Mutants of a minibinder against a 2OG-Fe(II) oxygenase

The target is a 2OG-Fe(II) oxygenase protein from unclassified Caudoviricetes, possibly a single domain of it.

Target sequence: MKLIDYVMVLDNVLDHQTCHQIIDKFQSHGELESQRREGLYQFDQLNLNTAGPNWDGELRTIITALRGSLTTYRQEVPTSGWPQQFGWEQVRMKRYLPNDNDQFPVHVDVADYKSARRFLVFFMYLNDVDEGGETTFPELNVAVKPKAGRVLIFPPMWQYPHTGEKPISAPKFIIGSYLHYV

Starting binder sequence: MEIIESGKLIDVFVSARGLTEEEKEKAIEEAIEVGKKLKKENPDKEVTVFAFGRPDEPLYFIEIN

In silico complex, binder last:
């Protein structure tokens, strides 16, 4: 198998009305965590697991959708070496504003000891962005366009450097989680 | 405890928020027994127990076979 064979894109994993409702709730949430490290990454974030019990319904909906996408992934990708038990990392939602600044330059998701438990990445896009906002894999010549209800699945390891490109035509809303060894 | 059915999936959610470790273990055991019943009644569905961990821990999930 080639590295690209471990990257999967699934459409319509979460319905558009639910995507829109989650975005509205996020936008109405009081304080977002500004993640602005010059030269590293620029976006706003909310950890849904710690945002309060009023997010528990959305968290259940998101996890159920991600589990459905994992079922599809396990049918198509060899997983015999996976642990018998694993967990989902805390679910984080990110907003990239179309301000010519918000982005995530090329990186890998397992970069150190603190991230070493990660073994699979899940990105869920909540809206369409017609221009910009792609998740790119420069080593694989792959670009994944944001589309409401789309899930992108790939390994978090050094073989999969990727970007969050600046959105141009609209803000980008994305949910992220990981499978962890436990 | 909340149960969500979606197509061929049944998800049993239990919250460990504010629970001691002993209380969490008991709540998970009860959810597993509910999941076993659901699997027996719905053998063609995938039944999974999700436990919401504390904010500094991953969510756990257990497939019921």
């Amino acid at each position: 198998m080639k590295l690209i064979d471990y990257v999967m894109v699934l459409d319509n994993v979460l319905d558009h009305q639910t995507c829109h409702q989650i975005i509205d709730k996020f936008q109405s949430h009081g304080e977002l965590e500004s993640q602005r490290r010059e030269g590293l990454y620029q976006f706003d974030q909310l950890n849904l697991n710690t945002a309060g019990p009023n997010w528990d319904g959305e968290l259940r909906t998101i996890i159920t959708a991600l589990r459905g996408s994992l079922t599809t992934y396990r049918q198509e990708v060899p997983t015999s070496g996976w642990p018998q038990q694993f967990g989902w990392e805390q679910v984080r939602m990110k907003r990239y504003l179309p301000n010519d600044n918000d982005q995530f330059p090329v990186h890998v998701d397992v970069a150190d000891y603190k991230s070493a438990r990660r073994f699979l990445v899940f990105f869920m896009y909540l809206n369409d962005v017609d221009e910009g906002g792609e998740t790119t894999f420069p080593e694989l010549n792959v670009a994944v366009k944001p589309k409401a209800g789309r899930v992108l699945i790939f390994p978090p390891m050094w073989q999969y450097p990727h970007t969050g490109e600046k959105p141009i035509s609209a803000p980008k809303f994305i949910i992220g989680s990981y499978l962890h060894y436990v | 405890m909340e149960i969500i059915e979606s197509g061929k999936l049944i998800d049993v959610f239990v919250s460990a928020r504010g629970l001691t470790e002993e209380e969490k273990e008991k709540a998970i055991e009860e959810a597993i027994e509910v999941g076993k019943k659901l699997k027996k009644e719905n053998p063609d569905k995938e039944v999974t127990v999700f436990a919401f961990g504390r904010p500094d821990e991953p969510l756990y999930f257990i497939e019921i076979n």

Every structure and outcome here is a model's prediction, not an experimental result.

Problem. In the starting design, binder strand residues Glu2, Ile4 and Phe13 lie against target Arg60. Glu2 also forms a salt bridge with it, and Phe13 reaches target Ile63. Is p.Glu2Trp + p.Ile4Glu + p.Phe13Tyr positive, negative or null for predicted affinity?

Solution. Negative, most likely. The mutant cannot be placed reliably on the target. The cluster around target Arg60 may be disturbed, though the effects are not separated here.

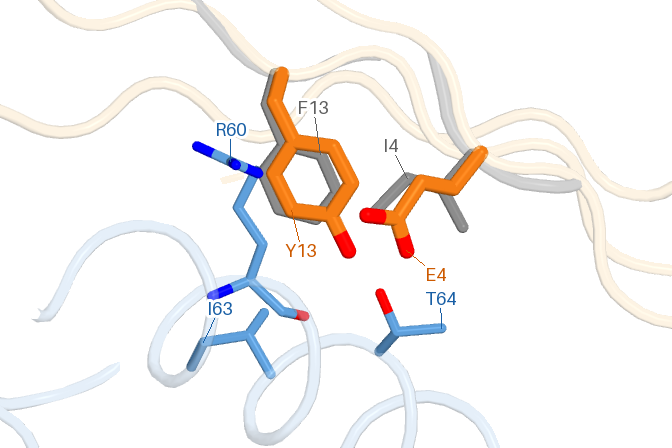
Binder p.Phe13Tyr + p.Ile4Glu overlaid on the earlier pose, with old side chains gray, new ones orange, and target Arg60, Ile63 and Thr64 blue. These views use one predicted model apiece and draw its polar contacts as dashes; the text follows the consensus of the predictions, so the two can differ.

Problem. Binder Glu63, on strand 4, forms a salt bridge with target Arg74. How does p.Glu63Tyr compare with the running best in predicted affinity?

Solution. It falls short, and no dependable binding position emerges. Neutral tyrosine cannot supply the charge that pairs with the arginine, which probably explains the loss.

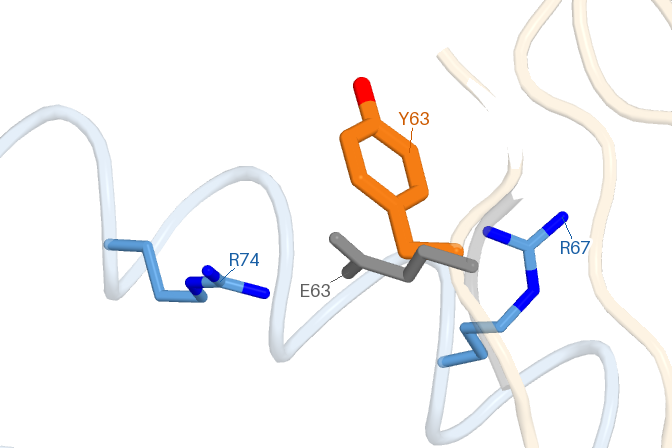
Binder p.Glu63Tyr overlaid on the earlier pose, with target Arg67 and Arg74.

Problem. Binder Phe13 touches target Arg60 and Ile63, binder Phe50 on strand 3 meets target Ile63, Arg67 and Trp88, and binder loop residue Arg54 grazes target Gln90. Would p.Phe13Asp + p.Phe50Glu + p.Arg54Thr compromise the binder's hold?

Solution. Yes, a weaker hold is predicted, and the docking becomes uncertain. Burying carboxylates against the target's nonpolar Ile63 is a plausible cost.

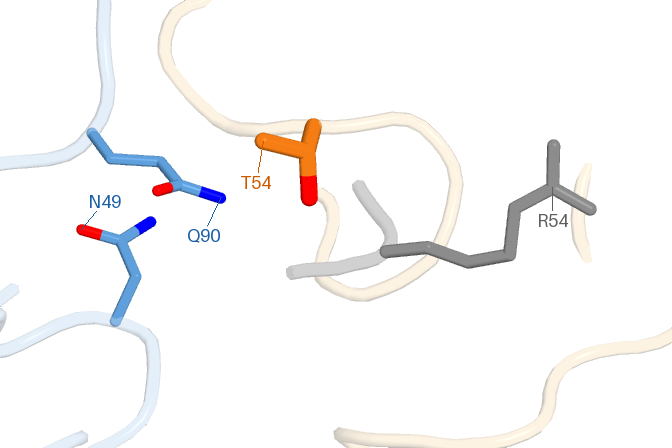
Binder p.Arg54Thr overlaid on the earlier pose, with target Asn49 and Gln90.

Problem. These binder loop residues make only glancing contacts: Asp56 with target Gln90, Pro58 with target Gly87, Trp88, His180 and neighbours, and Tyr60 with target Val182. Is binding preserved in p.Asp56Asn + p.Pro58Ala + p.Tyr60Trp?

Solution. No, predicted binding is reduced, with no trustworthy arrangement of the complex. Such light contacts explain little, although losing proline might loosen the loop.

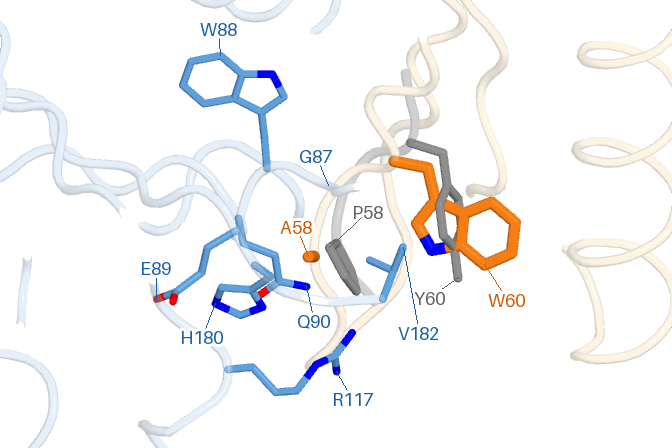
Binder p.Pro58Ala + p.Tyr60Trp near target Gly87, Trp88, His180 and Val182.

Problem. Binder Glu2 rests on target Arg60 and pairs with its charge. If p.Glu2Trp is introduced alone, what happens to binding?

Solution. Predicted binding decreases, and the binder's position is left in doubt. Tryptophan removes the salt bridge and adds considerable bulk; this mutant cannot tell those costs apart.

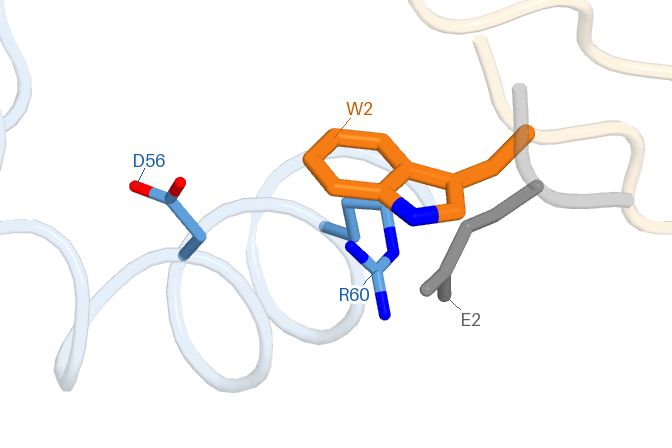
Binder p.Glu2Trp beside target Asp56 and Arg60.

Problem. Binder loop residue Glu57 only brushes target Gln90. Is p.Glu57Leu positive, negative or null for predicted affinity?

Solution. Negative, most likely. The model finds no convincing placement, a result that the faint original contact does not explain.

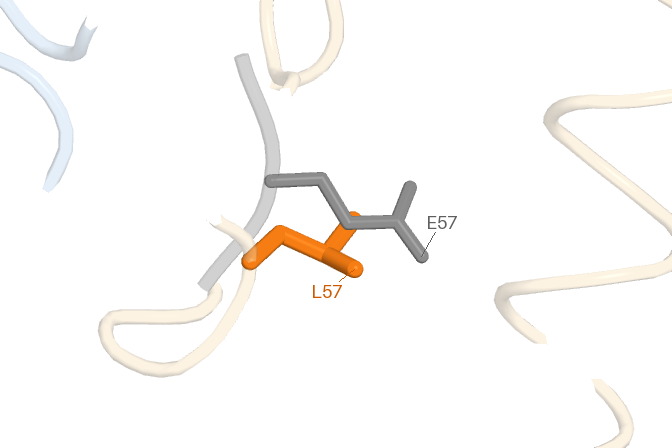
Binder p.Glu57Leu, with no target residue near enough to be drawn.

Problem. Binder Glu2 pairs with target Arg60, and binder Leu9 on strand 2 skims target Thr64, Arg67 and Gly68. Binder loop residue Leu59 touches target Ile63 and shares a backbone hydrogen bond with target Trp88. How does p.Glu2Val + p.Leu9Asn + p.Leu59Phe compare with the running best?

Solution. It is predicted to outperform it and becomes the running best. Val2 touches target Arg60 without a salt bridge, and Asn9 meets target Arg67. Phe59 keeps the backbone bond and spreads across target Asn49, Leu59, Ile63 and Trp88. The ring may fill this largely nonpolar patch better, but the credit belongs to the set.

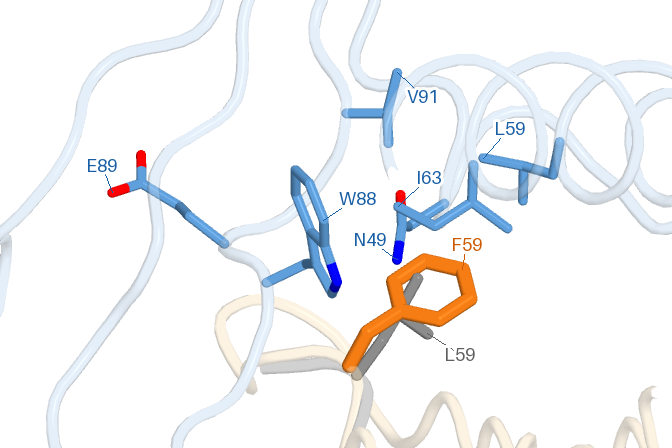
Binder p.Leu59Phe among target Asn49, Leu59, Ile63 and Trp88.

Problem. Binder Asn9 now lies against target Arg67. Would p.Asn9Leu compromise the binder's hold?

Solution. Yes, the modelled hold weakens, so Asn9 stays. Leucine still touches target Arg67. Binder Arg17 loses a hydrogen bond to the backbone of target Asn49, while binder Asp11 and Glu46 regain polar contacts. These mixed changes offer no clear reason.

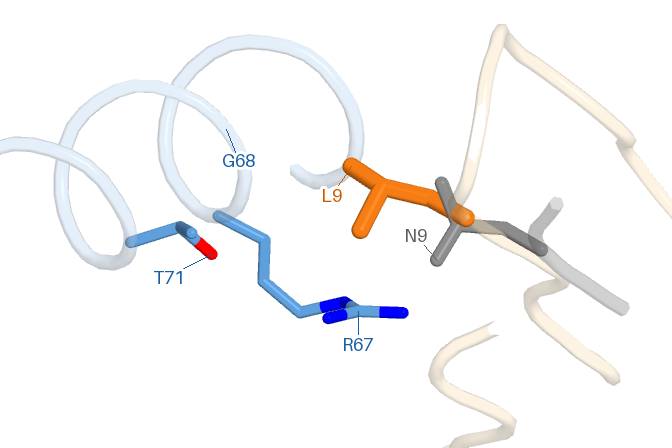
Binder p.Asn9Leu beside target Arg67, Gly68 and Thr71.

Problem. Binder Thr48, on strand 3, hardly reaches target Arg67 in the running best. Is binding preserved in p.Thr48Ala?

Solution. Preserved and greatly improved in the prediction, so the mutation is carried forward. Ala48 settles against target Arg67, and hydrogen bonds appear from binder Asn9 to target Thr71, binder Asp11 to target Thr64, and the backbone of binder Ile10 to target Arg67. The smaller side chain probably lets the sheet sit more snugly on the target helix.

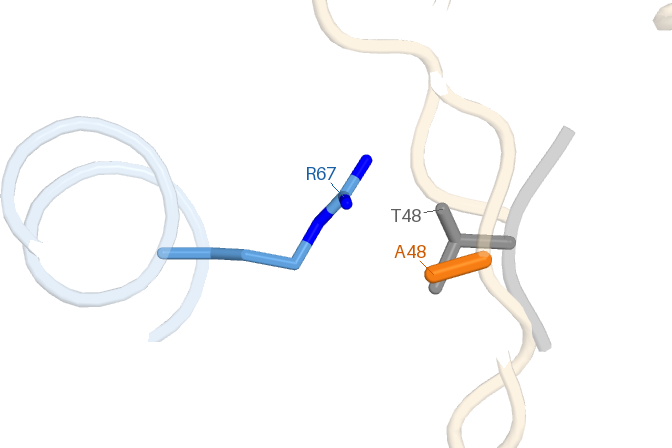
Binder p.Thr48Ala beside target Arg67.

Problem. Binder Asn9 contacts target Arg67 and Thr71. On binder strand 3, Phe50 touches target Ile63 and Arg67, while Phe52 covers target Asp56, Leu59, Arg60 and Ile63. What happens to binding with p.Asn9Leu + p.Phe50Ile + p.Phe52Ile?

Solution. Predicted binding increases, making this the running best. Leu9 meets target Thr64 and Arg67, Ile50 keeps target Ile63, and Ile52 keeps target Asp56, Leu59 and Arg60. Binder Glu46 gains a hydrogen bond to target Thr71. Since p.Asn9Leu alone is unfavourable in an earlier background, the compact isoleucines may drive the gain, though neither is tested separately.

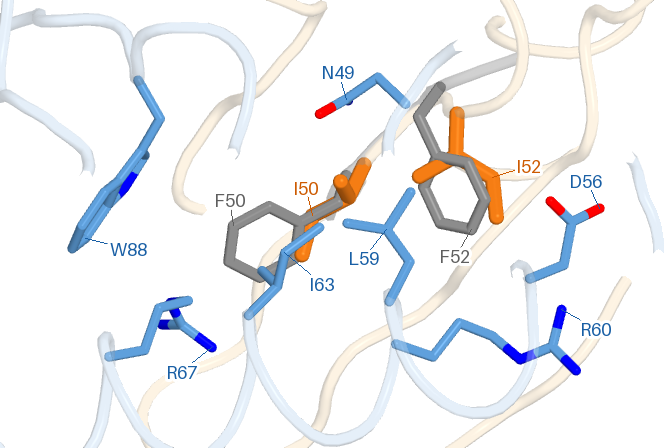
Binder p.Phe52Ile + p.Phe50Ile with target Asp56, Leu59, Arg60, Ile63 and Arg67.

Problem. Binder Ala48 now grazes target Arg67. Binder Glu57 touches target Glu89, Gln90 and His180, hydrogen bonding to the Gln90 backbone, and binder Phe59 covers target Ile63 and Trp88 through Gln90. Is p.Ala48Leu + p.Glu57Val + p.Phe59Asn positive, negative or null for predicted affinity?

Solution. Strongly negative, most likely. Leu48 touches target Arg67, but Val57 retains only a trace of contact with target Gln90. Asn59 keeps its backbone bond and hydrogen bonds to target Asn49, yet the ring's packing is gone. Reduced coverage of the target loop probably contributes.

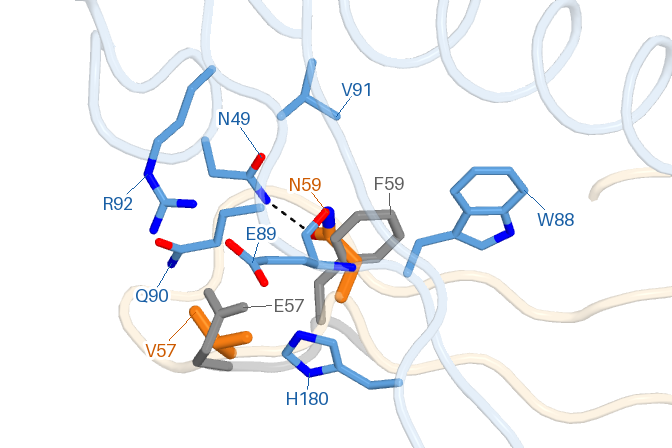
Binder p.Phe59Asn + p.Glu57Val near target Asn49, Trp88, Glu89, Gln90 and His180.

Problem. Binder Asp11, on strand 2, hydrogen bonds to target Thr64 and forms a salt bridge with target Arg67. Binder Ala48 skims that arginine, and binder Glu57 bonds to the backbone of target Gln90. How does p.Asp11Glu + p.Ala48Val + p.Glu57Asp compare with the running best?

Solution. It falls far short in predicted affinity and has no reliable docked position. Every charge is conserved, which suggests that length or shape matters at one or more of these sites.

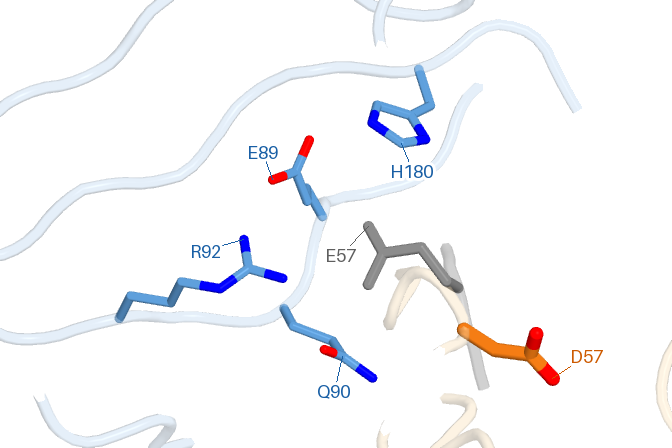
Binder p.Glu57Asp with target Glu89, Gln90, Arg92 and His180.

Problem. Binder Leu9 rests on target Thr64 and Arg67, the backbone of binder Arg54 bonds to target Gln90, and binder Glu63 pairs with target Arg74. Would p.Leu9Phe + p.Arg54Ile + p.Glu63Lys compromise the hold?

Solution. Yes, severely, according to the prediction. Phe9 touches target Arg67 and Gly68, and Ile54 keeps the backbone bond, but Lys63 finds no lasting partner. Reversing the charge opposite target Arg74 is a likely contributor.

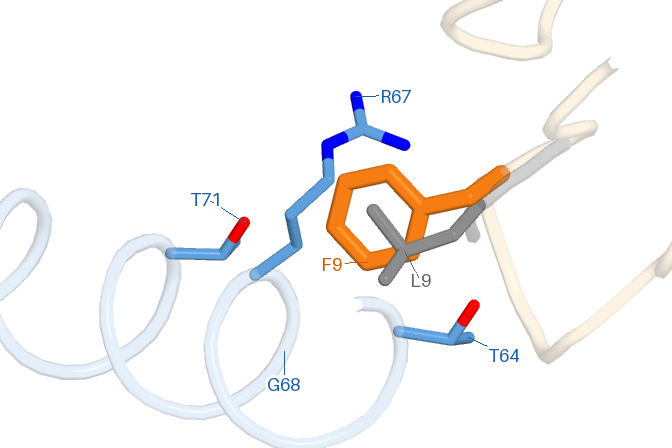
Binder p.Leu9Phe beside target Thr64, Arg67, Gly68 and Thr71.

Problem. Binder Leu9 touches target Thr64 and Arg67, binder Ala48 brushes that arginine, and binder Glu57 lies against target Glu89, Gln90 and His180. Is binding preserved in p.Leu9Pro + p.Ala48Ile + p.Glu57Leu?

Solution. No, computed binding is sharply reduced, and the complex is poorly defined. Proline may distort strand 2, isoleucine may crowd the target helix, and p.Glu57Leu is already unfavourable alone in the starting design.

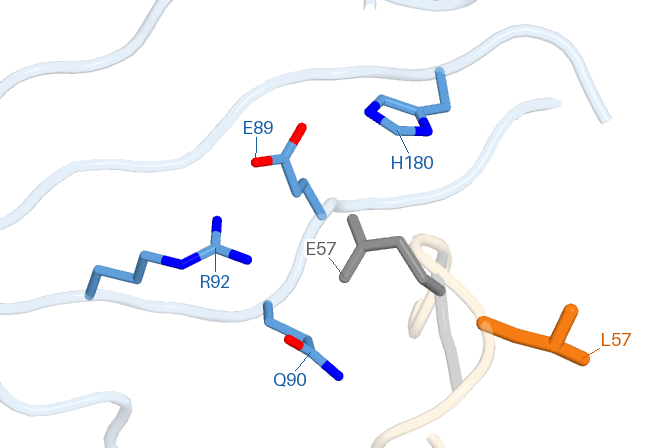
Binder p.Glu57Leu with target Glu89, Gln90, Arg92 and His180.

Problem. Binder Ala48 lightly touches target Arg67. On binder strand 4, Phe61 meets target Arg67, Phe86 and Trp88, and Glu63 pairs with target Arg74. What happens to binding with p.Ala48Met + p.Phe61Leu + p.Glu63Ile?

Solution. Predicted binding decreases steeply, leaving no credible placement. Added bulk at binder position 48, the missing aromatic ring and the lost negative charge could each contribute.

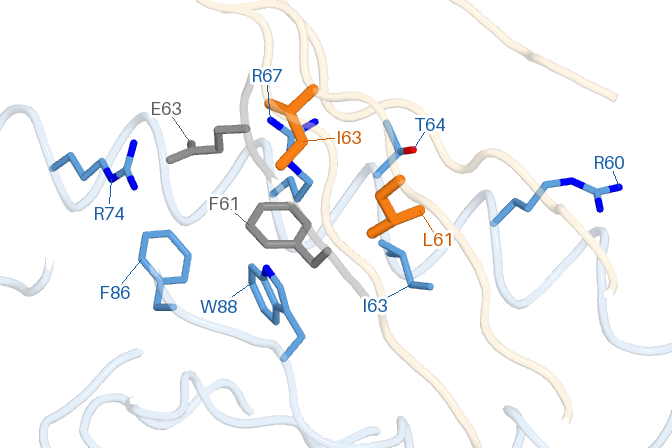
Binder p.Phe61Leu + p.Glu63Ile overlaid on the earlier pose, with target Arg67, Arg74, Phe86 and Trp88.

Problem. Binder Val2 touches target Arg60, binder loop residue Pro55 grazes target Thr50 and Gln90, and binder Ile62 on strand 4 has no consistent target partner. Is p.Val2Glu + p.Pro55Asp + p.Ile62Lys positive, negative or null for predicted affinity?

Solution. Null, most likely, so the running best stays. Glu2 lies against target Arg60, Asp55 touches target Thr50 and hydrogen bonds to target Gln90, and Lys62 just reaches target Gln85. These sites seem to tolerate the charges, although opposing effects could cancel.

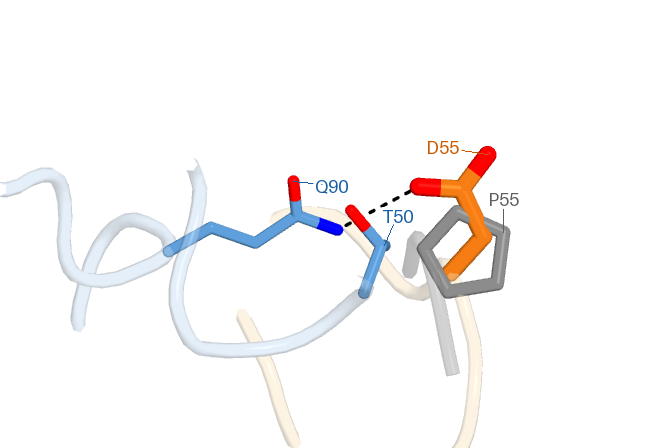
Binder p.Pro55Asp near target Thr50 and Gln90.

Problem. Binder Ile4 rests on target Arg60 and Thr64, binder Pro58 sits against target Gly87, Trp88 and His180, and binder Glu63 pairs with target Arg74. How does p.Ile4Val + p.Pro58His + p.Glu63Val compare with the running best?

Solution. Its expected affinity falls far below, and its contacts are too uncertain to read. Valine cannot form the salt bridge, and histidine may fit poorly where proline shapes the loop.

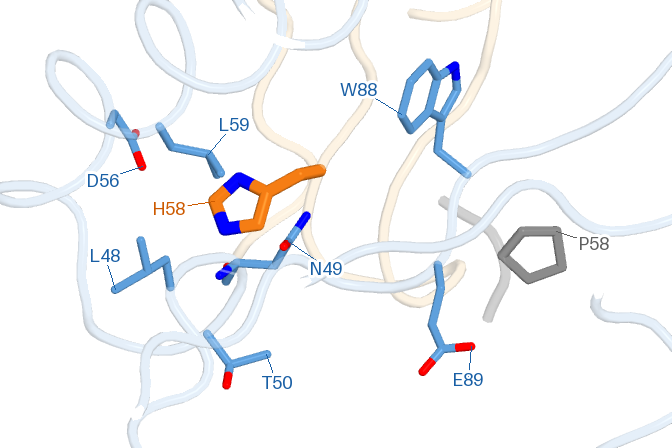
Binder p.Pro58His overlaid on the earlier pose, with target Asn49, Leu59, Trp88 and Glu89.

Problem. Binder Leu9 touches target Thr64 and Arg67, and binder Phe13 touches target Arg60 and Ile63. Binder loop residue Arg17 lies on target Pro53 and forms a salt bridge with target Asp56. Would p.Leu9Asp + p.Phe13Met + p.Arg17Ser compromise the hold?

Solution. Yes, the predicted hold is far weaker, with no settled binding position. Giving up nonpolar packing and a charge pair along the same target helix is a plausible cause, though no single mutation can be blamed.

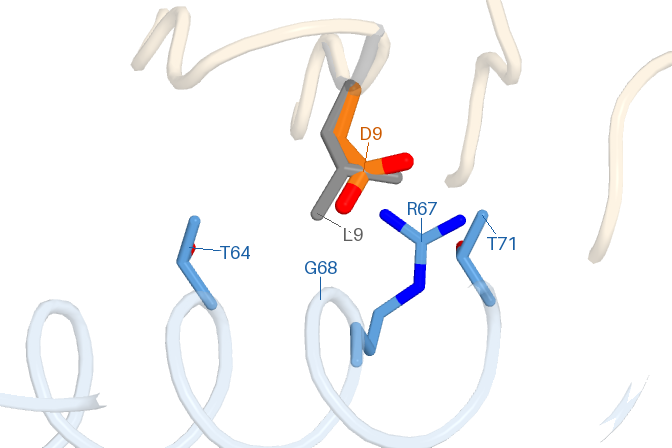
Binder p.Leu9Asp overlaid on the earlier pose, with target Thr64, Arg67, Gly68 and Thr71.

The best design overall carries p.Glu2Val + p.Thr48Ala + p.Phe50Ile + p.Phe52Ile + p.Leu59Phe, with position 9 back at leucine. It ranks far above the start in predicted binding, and its interface is modelled with confidence.

Final binder sequence: MVIIESGKLIDVFVSARGLTEEEKEKAIEEAIEVGKKLKKENPDKEVAVIAIGRPDEPFYFIEIN

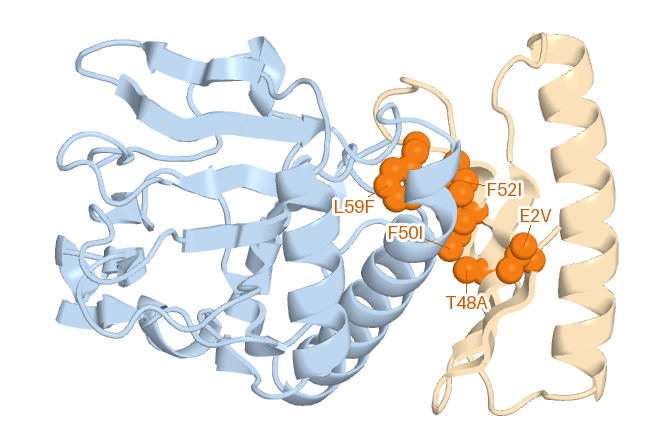
The whole final complex, with the target pale blue, the binder pale orange and side chains that differ from the start as orange spheres.

Along the target helix, the predictions favor a close-fitting nonpolar face: binder Val2, Ile4, Phe13, Ile50 and Ile52 around target Arg60 and Ile63. Alanine at binder position 48, opposite target Arg67, has the clearest individual support. Complementary charges flank this face, with binder Arg17, Asp11 and Glu63 meeting target Asp56, Arg67 and Arg74, respectively.

At the target loop from Phe86 to Gln90, the favored design offers aromatic rings at binder positions 59 and 61, proline at 58, glutamate at 57 and a backbone hydrogen bond to target Trp88.

Single mutants argue against tryptophan at binder position 2, leucine at 57 and tyrosine at 63, and every mutant lacking binder Glu63 fares worse. The predictions also disfavor enlarging binder Ala48, placing acids on the nonpolar face and making binder position 59 polar, although that evidence comes from combined mutations.